Designing a minibinder for canine CD94

How can a small helical protein cover a surface where oily and aromatic side chains lie among charges of both signs? This site on the C-type lectin domain of dog CD94, a natural killer cell antigen, poses that problem across its strands and loops.

Target sequence: HQCNCYLFFDELKSWTESRDFCASQNSSLLHIQNRDELRFVSSSKYFYWIGVYYSKENGTWLWENGLALPQDLLQTIQTFDTKKCVIYSSSHSVLDVSCEDKSRFICK

Starting binder, 87 residues: MERFLRMPPEEAAREMERVKRRMRRMGYSEEEVARVEEFGRLAREAMDYLLEEGEDNPAARRRYERKMRVLRDNGRRAFEILAALLN

All structures here, and all verdicts on binding, are computed rather than measured. Each trial makes substitutions in the best binder so far, called the incumbent, and they carry forward only if the variant replaces it.

1. How is binding expected to change with Glu31Gln and Glu38Phe? On binder helix 3, Glu31 forms a salt bridge with target Lys45, while Glu38 pairs with target Arg104, touches Tyr46 and Phe47, and hydrogen-bonds to the Phe47 backbone. Binding is likely much impaired, and no reliable pose emerges. Losing both acids may be responsible, though their effects cannot be separated.

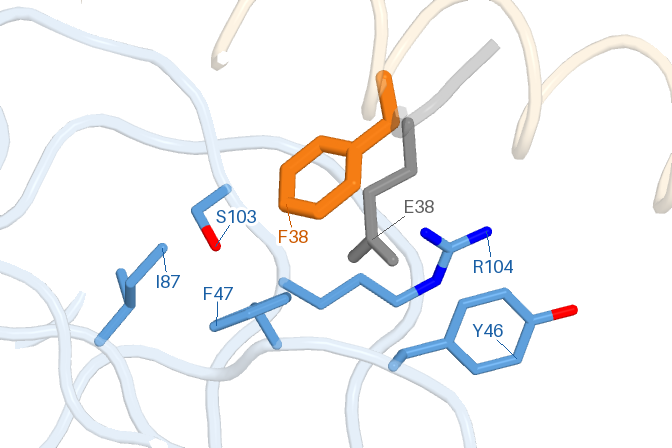
Glu38Phe beside target Tyr46, Phe47 and Arg104, with the old side chain gray, the new one orange and target residues blue. The close-ups each come from a single predicted structure, whose polar contacts are dashed; only those that persist from model to model count as bonds in the text.

2. Would Tyr49Arg, replacing a helix 3 ring that rests on target Lys84, bind better or worse? Worse, by prediction, with no dependable placement. A positive charge beside that lysine is plausibly unwelcome.

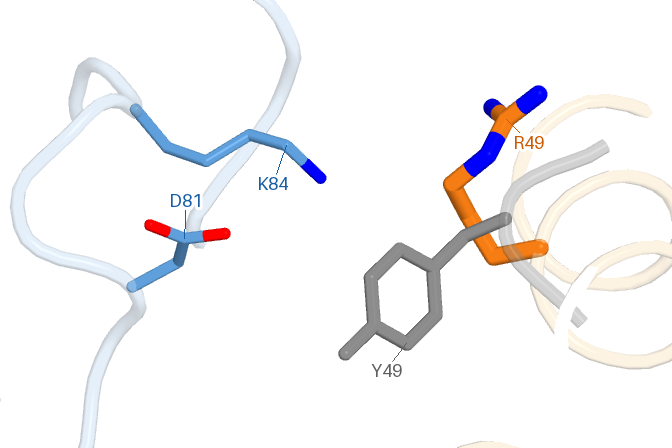
Tyr49Arg near target Asp81 and Lys84.

3. Does a variant with Leu42Phe and Leu71Phe retain, exceed or fall short of the incumbent's binding? Leu42 on helix 3 touches target Phe47 and Ile87, and Leu71 on helix 4 touches target Phe47 and Leu95. Predicted binding falls far short, and the pose is uncertain. Together, the rings may crowd this hydrophobic patch.

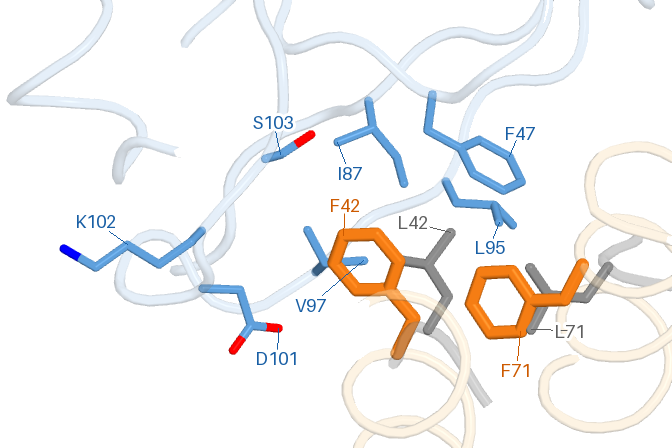
Leu42Phe and Leu71Phe with target Phe47, Ile87 and Leu95.

4. What is expected of Arg35Phe with Arg41Asn, both on helix 3? Arg35 lies against target Tyr46, while Arg41 pairs with target Asp101 and hydrogen-bonds to the Lys102 backbone, close to the like-charged Arg104. Binding is likely impaired. Phe35 touches target Tyr46 and Phe47, but Asn41 makes no lasting contact, and binder Glu38 loses its backbone hydrogen bond. The polar losses may outweigh the new packing.

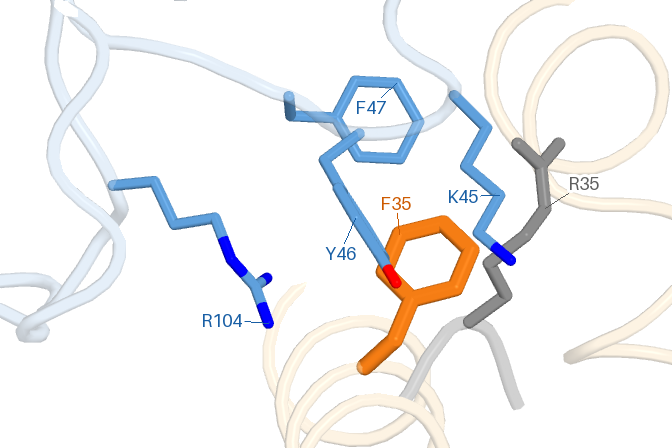
Arg35Phe near target Lys45, Tyr46 and Phe47.

5. Would Arg63Tyr with Asn74Thr, both on helix 4, bind better or worse? Arg63 forms a salt bridge with target Asp96, and Asn74 touches target Phe47 while hydrogen-bonding to Ser89, Ser91 and Ser93. The prediction is far worse, without a trustworthy pose. Tyrosine lacks the charge and threonine may not reach the serines, so either could be responsible.

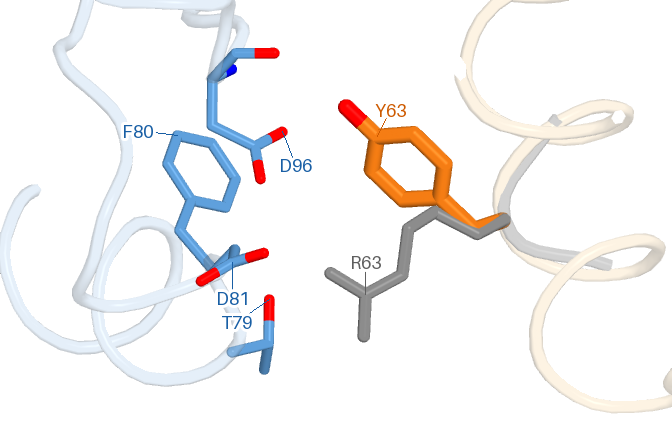
Arg63Tyr near target Phe80 and Asp96, with the variant laid onto the incumbent's pose.

6. Does Arg35Glu, reversing a charge that lies against target Tyr46, retain, exceed or fall short of the incumbent's binding? It is predicted to exceed it, and becomes the incumbent. Glu35 touches both Lys45 and Tyr46 of the target, and binder Tyr49 gains contacts with target Val97 and the Ser98 backbone. An acid probably suits the neighboring lysine better, although no salt bridge appears.

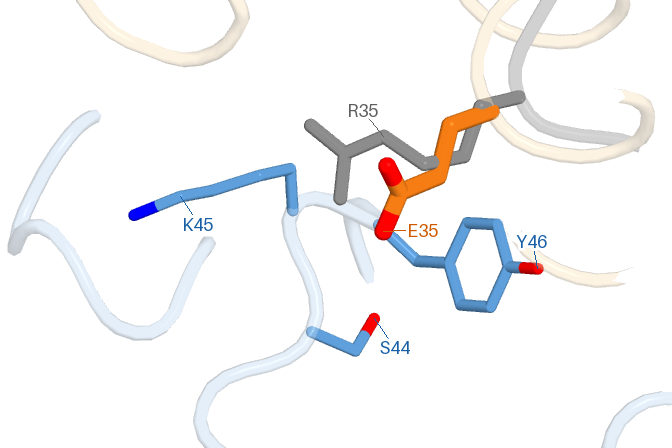
Arg35Glu beside target Ser44, Lys45 and Tyr46.

7. How should Glu38Asp with Leu42Ile fare? Glu38 engages target Tyr46, Arg104 and the Phe47 backbone, and Leu42 sits against target Phe47 and Ile87. Binding is expected to suffer greatly, and the binder finds no convincing position. Both substitutions preserve chemical class, which suggests that reach or branching matters at one or both sites.

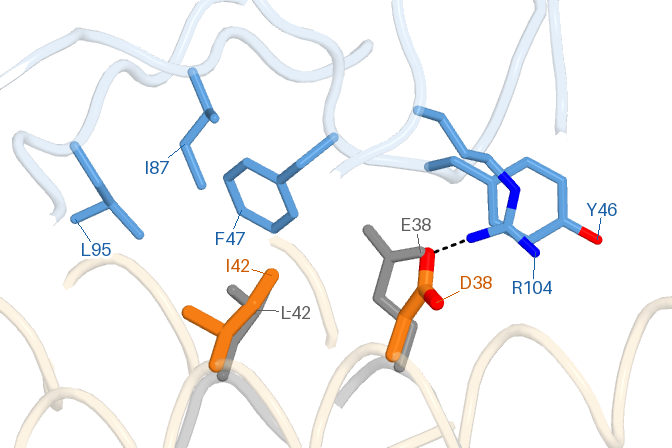
Glu38Asp and Leu42Ile with target Phe47, Ile87 and Arg104.

8. Would Glu35Asp with Arg66Lys strengthen or weaken binding? Glu35 touches target Lys45 and Tyr46, whereas Arg66 on helix 4 has no consistent partner. Computed binding is far weaker, with the pose unresolved. The shorter acid may miss the target loop, but the lysine's share is unknown.

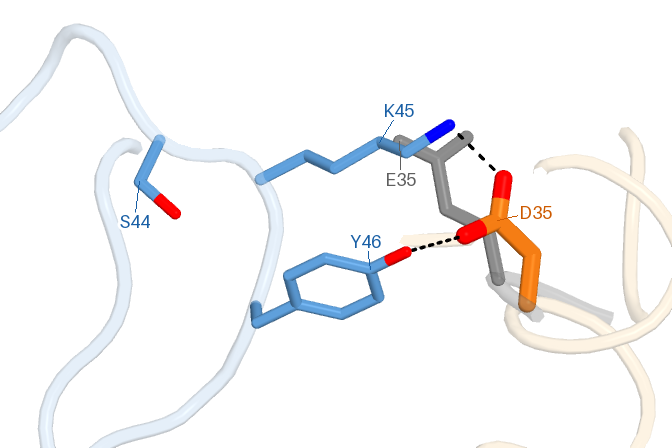
Glu35Asp near target Ser44, Lys45 and Tyr46.

9. Does Glu35Gln, neutralizing the acid against target Lys45 and Tyr46, match, surpass or trail the incumbent? It trails in predicted binding. Gln35 keeps only the Lys45 contact, and binder Asn74 loses a hydrogen bond to that lysine's backbone. Since glutamine is about the size of glutamate, the charge itself seems useful.

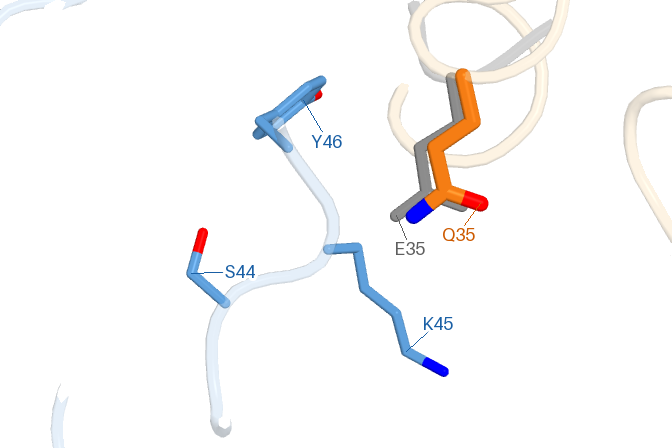
Glu35Gln with target Ser44, Lys45 and Tyr46.

10. What is the expected effect of Glu45Ile, which replaces a helix 3 acid lying close to target Asp101? Binding is likely much improved, and this variant becomes the incumbent. Ile45 rests against Asp101, probably exchanging repulsion between two acids for uncharged packing.

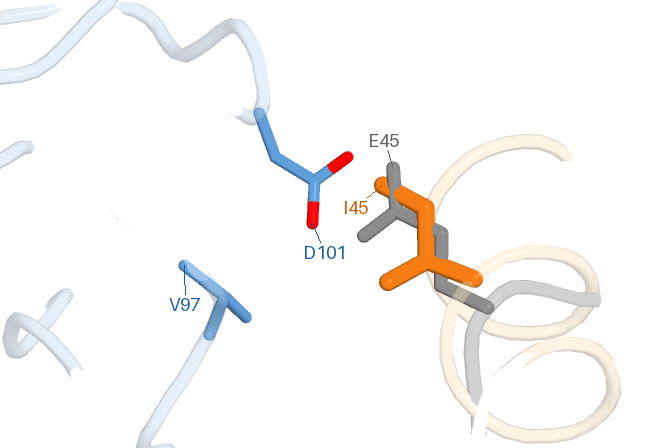
Glu45Ile beside target Val97 and Asp101.

11. Would Tyr49Arg bind better or worse in this background? Tyr49 now touches target Lys84, Val97 and Ser98, and hydrogen-bonds to Asp101 and the Ser98 backbone. Modelled binding is worse. Arg49 gives up those contacts and sits near the positive Lys84, a cost that a new salt bridge from binder Arg66 to target Asp96 apparently cannot repay.

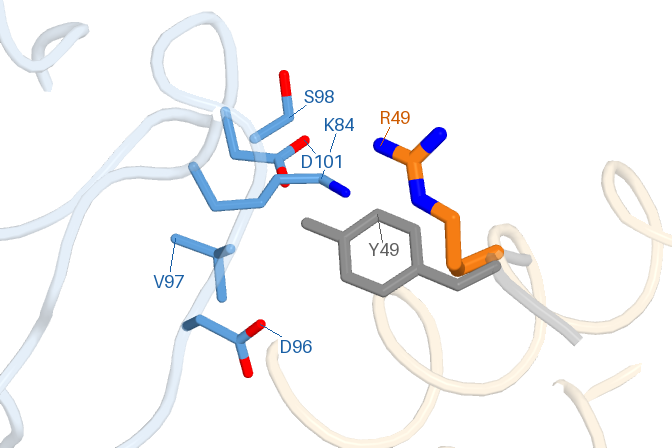
Tyr49Arg among target Lys84, Val97, Ser98 and Asp101.

12. Does Val70Leu, enlarging a helix 4 residue that touches target Ser93 and Leu95, retain, exceed or fall short of the incumbent's binding? It is predicted to fall short. Leu70 still meets Leu95, but both it and binder Asn74 lose their packing against Ser93. The longer side chain may fit this strand less snugly.

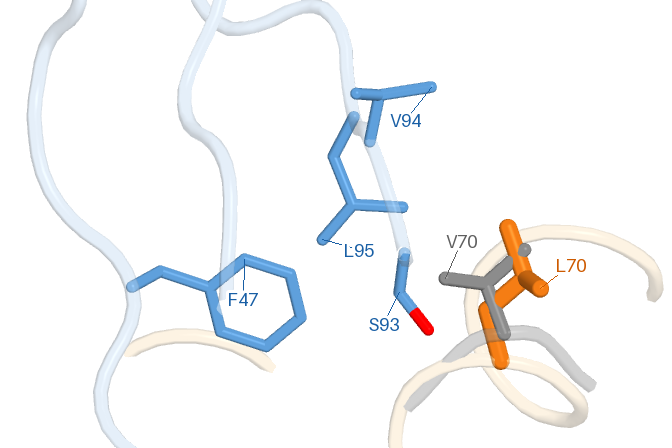
Val70Leu near target Ser93 and Leu95.

13. What is expected from Glu38Asn with Val70Ile? Glu38 contacts target Tyr46, Arg104 and the Phe47 backbone, while Val70 meets target Ser93 and Leu95. Predicted binding drops sharply, and no credible pose remains. Lost charge and reach at position 38 are a plausible cause, though isoleucine may contribute.

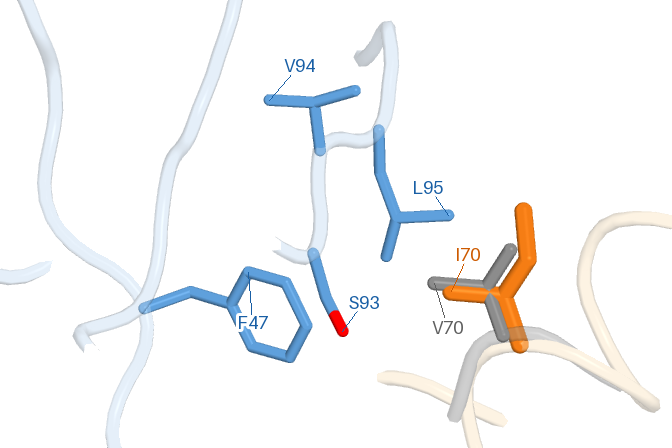
Val70Ile near target Ser93 and Leu95, with the variant laid onto the incumbent's pose.

14. Would Asp48Arg on helix 3, with Gly75Asp in a loop, bind better or worse? Neither original residue touches the target consistently. The prediction is better, and both substitutions join the incumbent. Arg48 forms a salt bridge with target Asp101, and Asp75 lies against target Lys45. Each brings a complementary charge, so either or both may help.

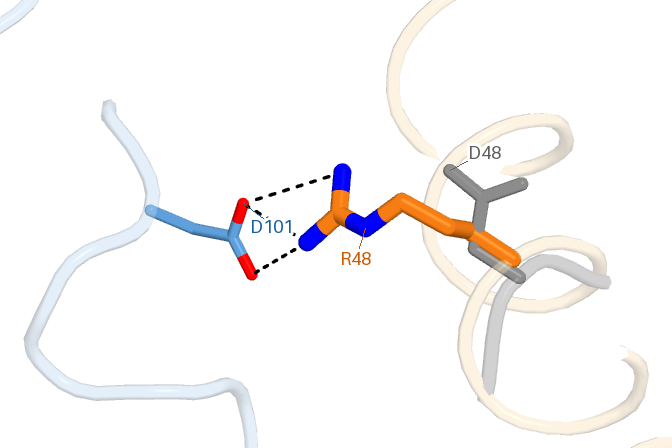
Asp48Arg beside target Asp101.

15. Does Leu71Tyr, changing a residue seated on target Phe47 and Leu95, match, surpass or trail the incumbent? Its computed binding trails. Tyr71 keeps both partners, but binder Glu38 loses its backbone hydrogen bond, Leu42 leaves target Ile87, and Tyr49 leaves target Lys84. The larger ring may nudge helix 3 out of place.

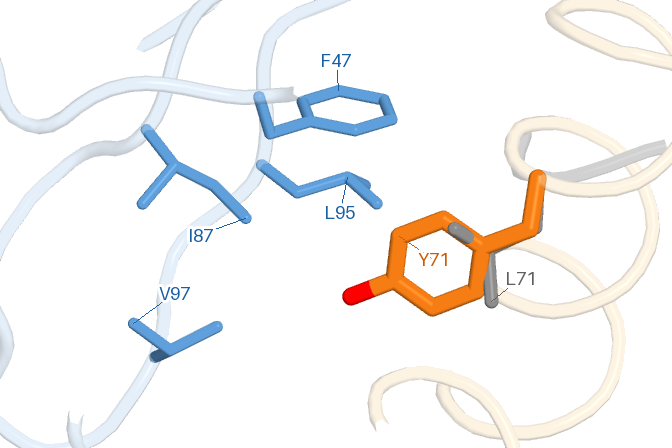
Leu71Tyr with target Phe47, Ile87 and Leu95.

16. How is Glu38Ile expected to fare, replacing the acid that meets target Tyr46, Arg104 and the Phe47 backbone? Binding is likely much impaired. The pose shifts: Ile38 touches target Lys45 and Tyr46, while binder Ala34 and Glu35 lose their contacts there. Isoleucine can supply neither the salt bridge nor the hydrogen bond, suggesting that these help set the binder's position.

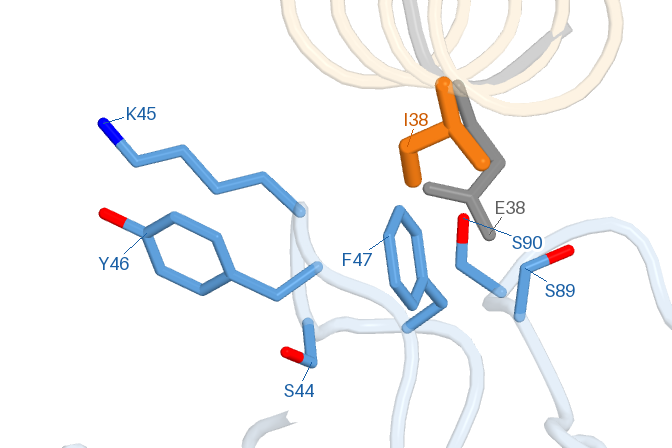
Glu38Ile near target Lys45, Tyr46 and Phe47, with the incumbent laid onto the variant's pose.

The best design overall carries Arg35Glu, Glu45Ile, Asp48Arg and Gly75Asp. It is predicted to bind far better than the start, with a confidently modelled interface.

Final sequence: MERFLRMPPEEAAREMERVKRRMRRMGYSEEEVAEVEEFGRLARIAMRYLLEEGEDNPAARRRYERKMRVLRDNDRRAFEILAALLN

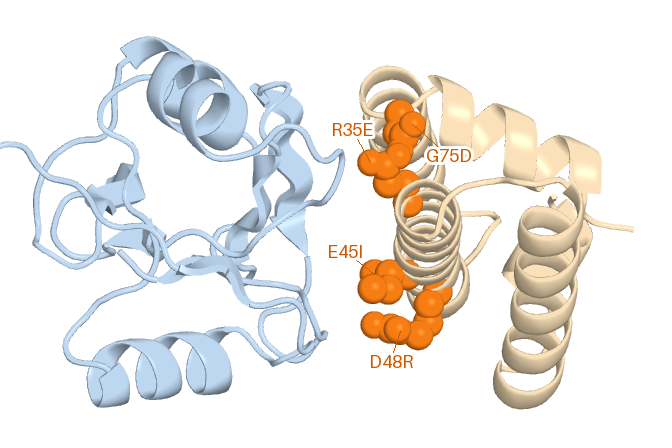
The final complex, with the target pale blue, the binder pale orange and side chains that differ from the start as orange spheres.

What does this target want from a binder? The predictions favor modest aliphatic side chains, the binder's Leu42, Val70 and Leu71, over the patch formed by target Phe47, Ile87 and Leu95. Around them, binder Glu38 reaches target Arg104 and the Phe47 backbone, and binder Tyr49 covers target Lys84, Val97 and Ser98. The best model also joins binder Asn74 to the target's serines and binder Arg66 and Lys67 to target Asp96, though no trial isolates these.

For charge, the predictions favor glutamate at binder position 35 beside target Lys45, uncharged isoleucine at 45 beside target Asp101, and the binder's Arg48 and Asp75 as a pair. They disfavor an acid at 45, arginine at 49, extra bulk over the hydrophobic patch, and replacing Glu38.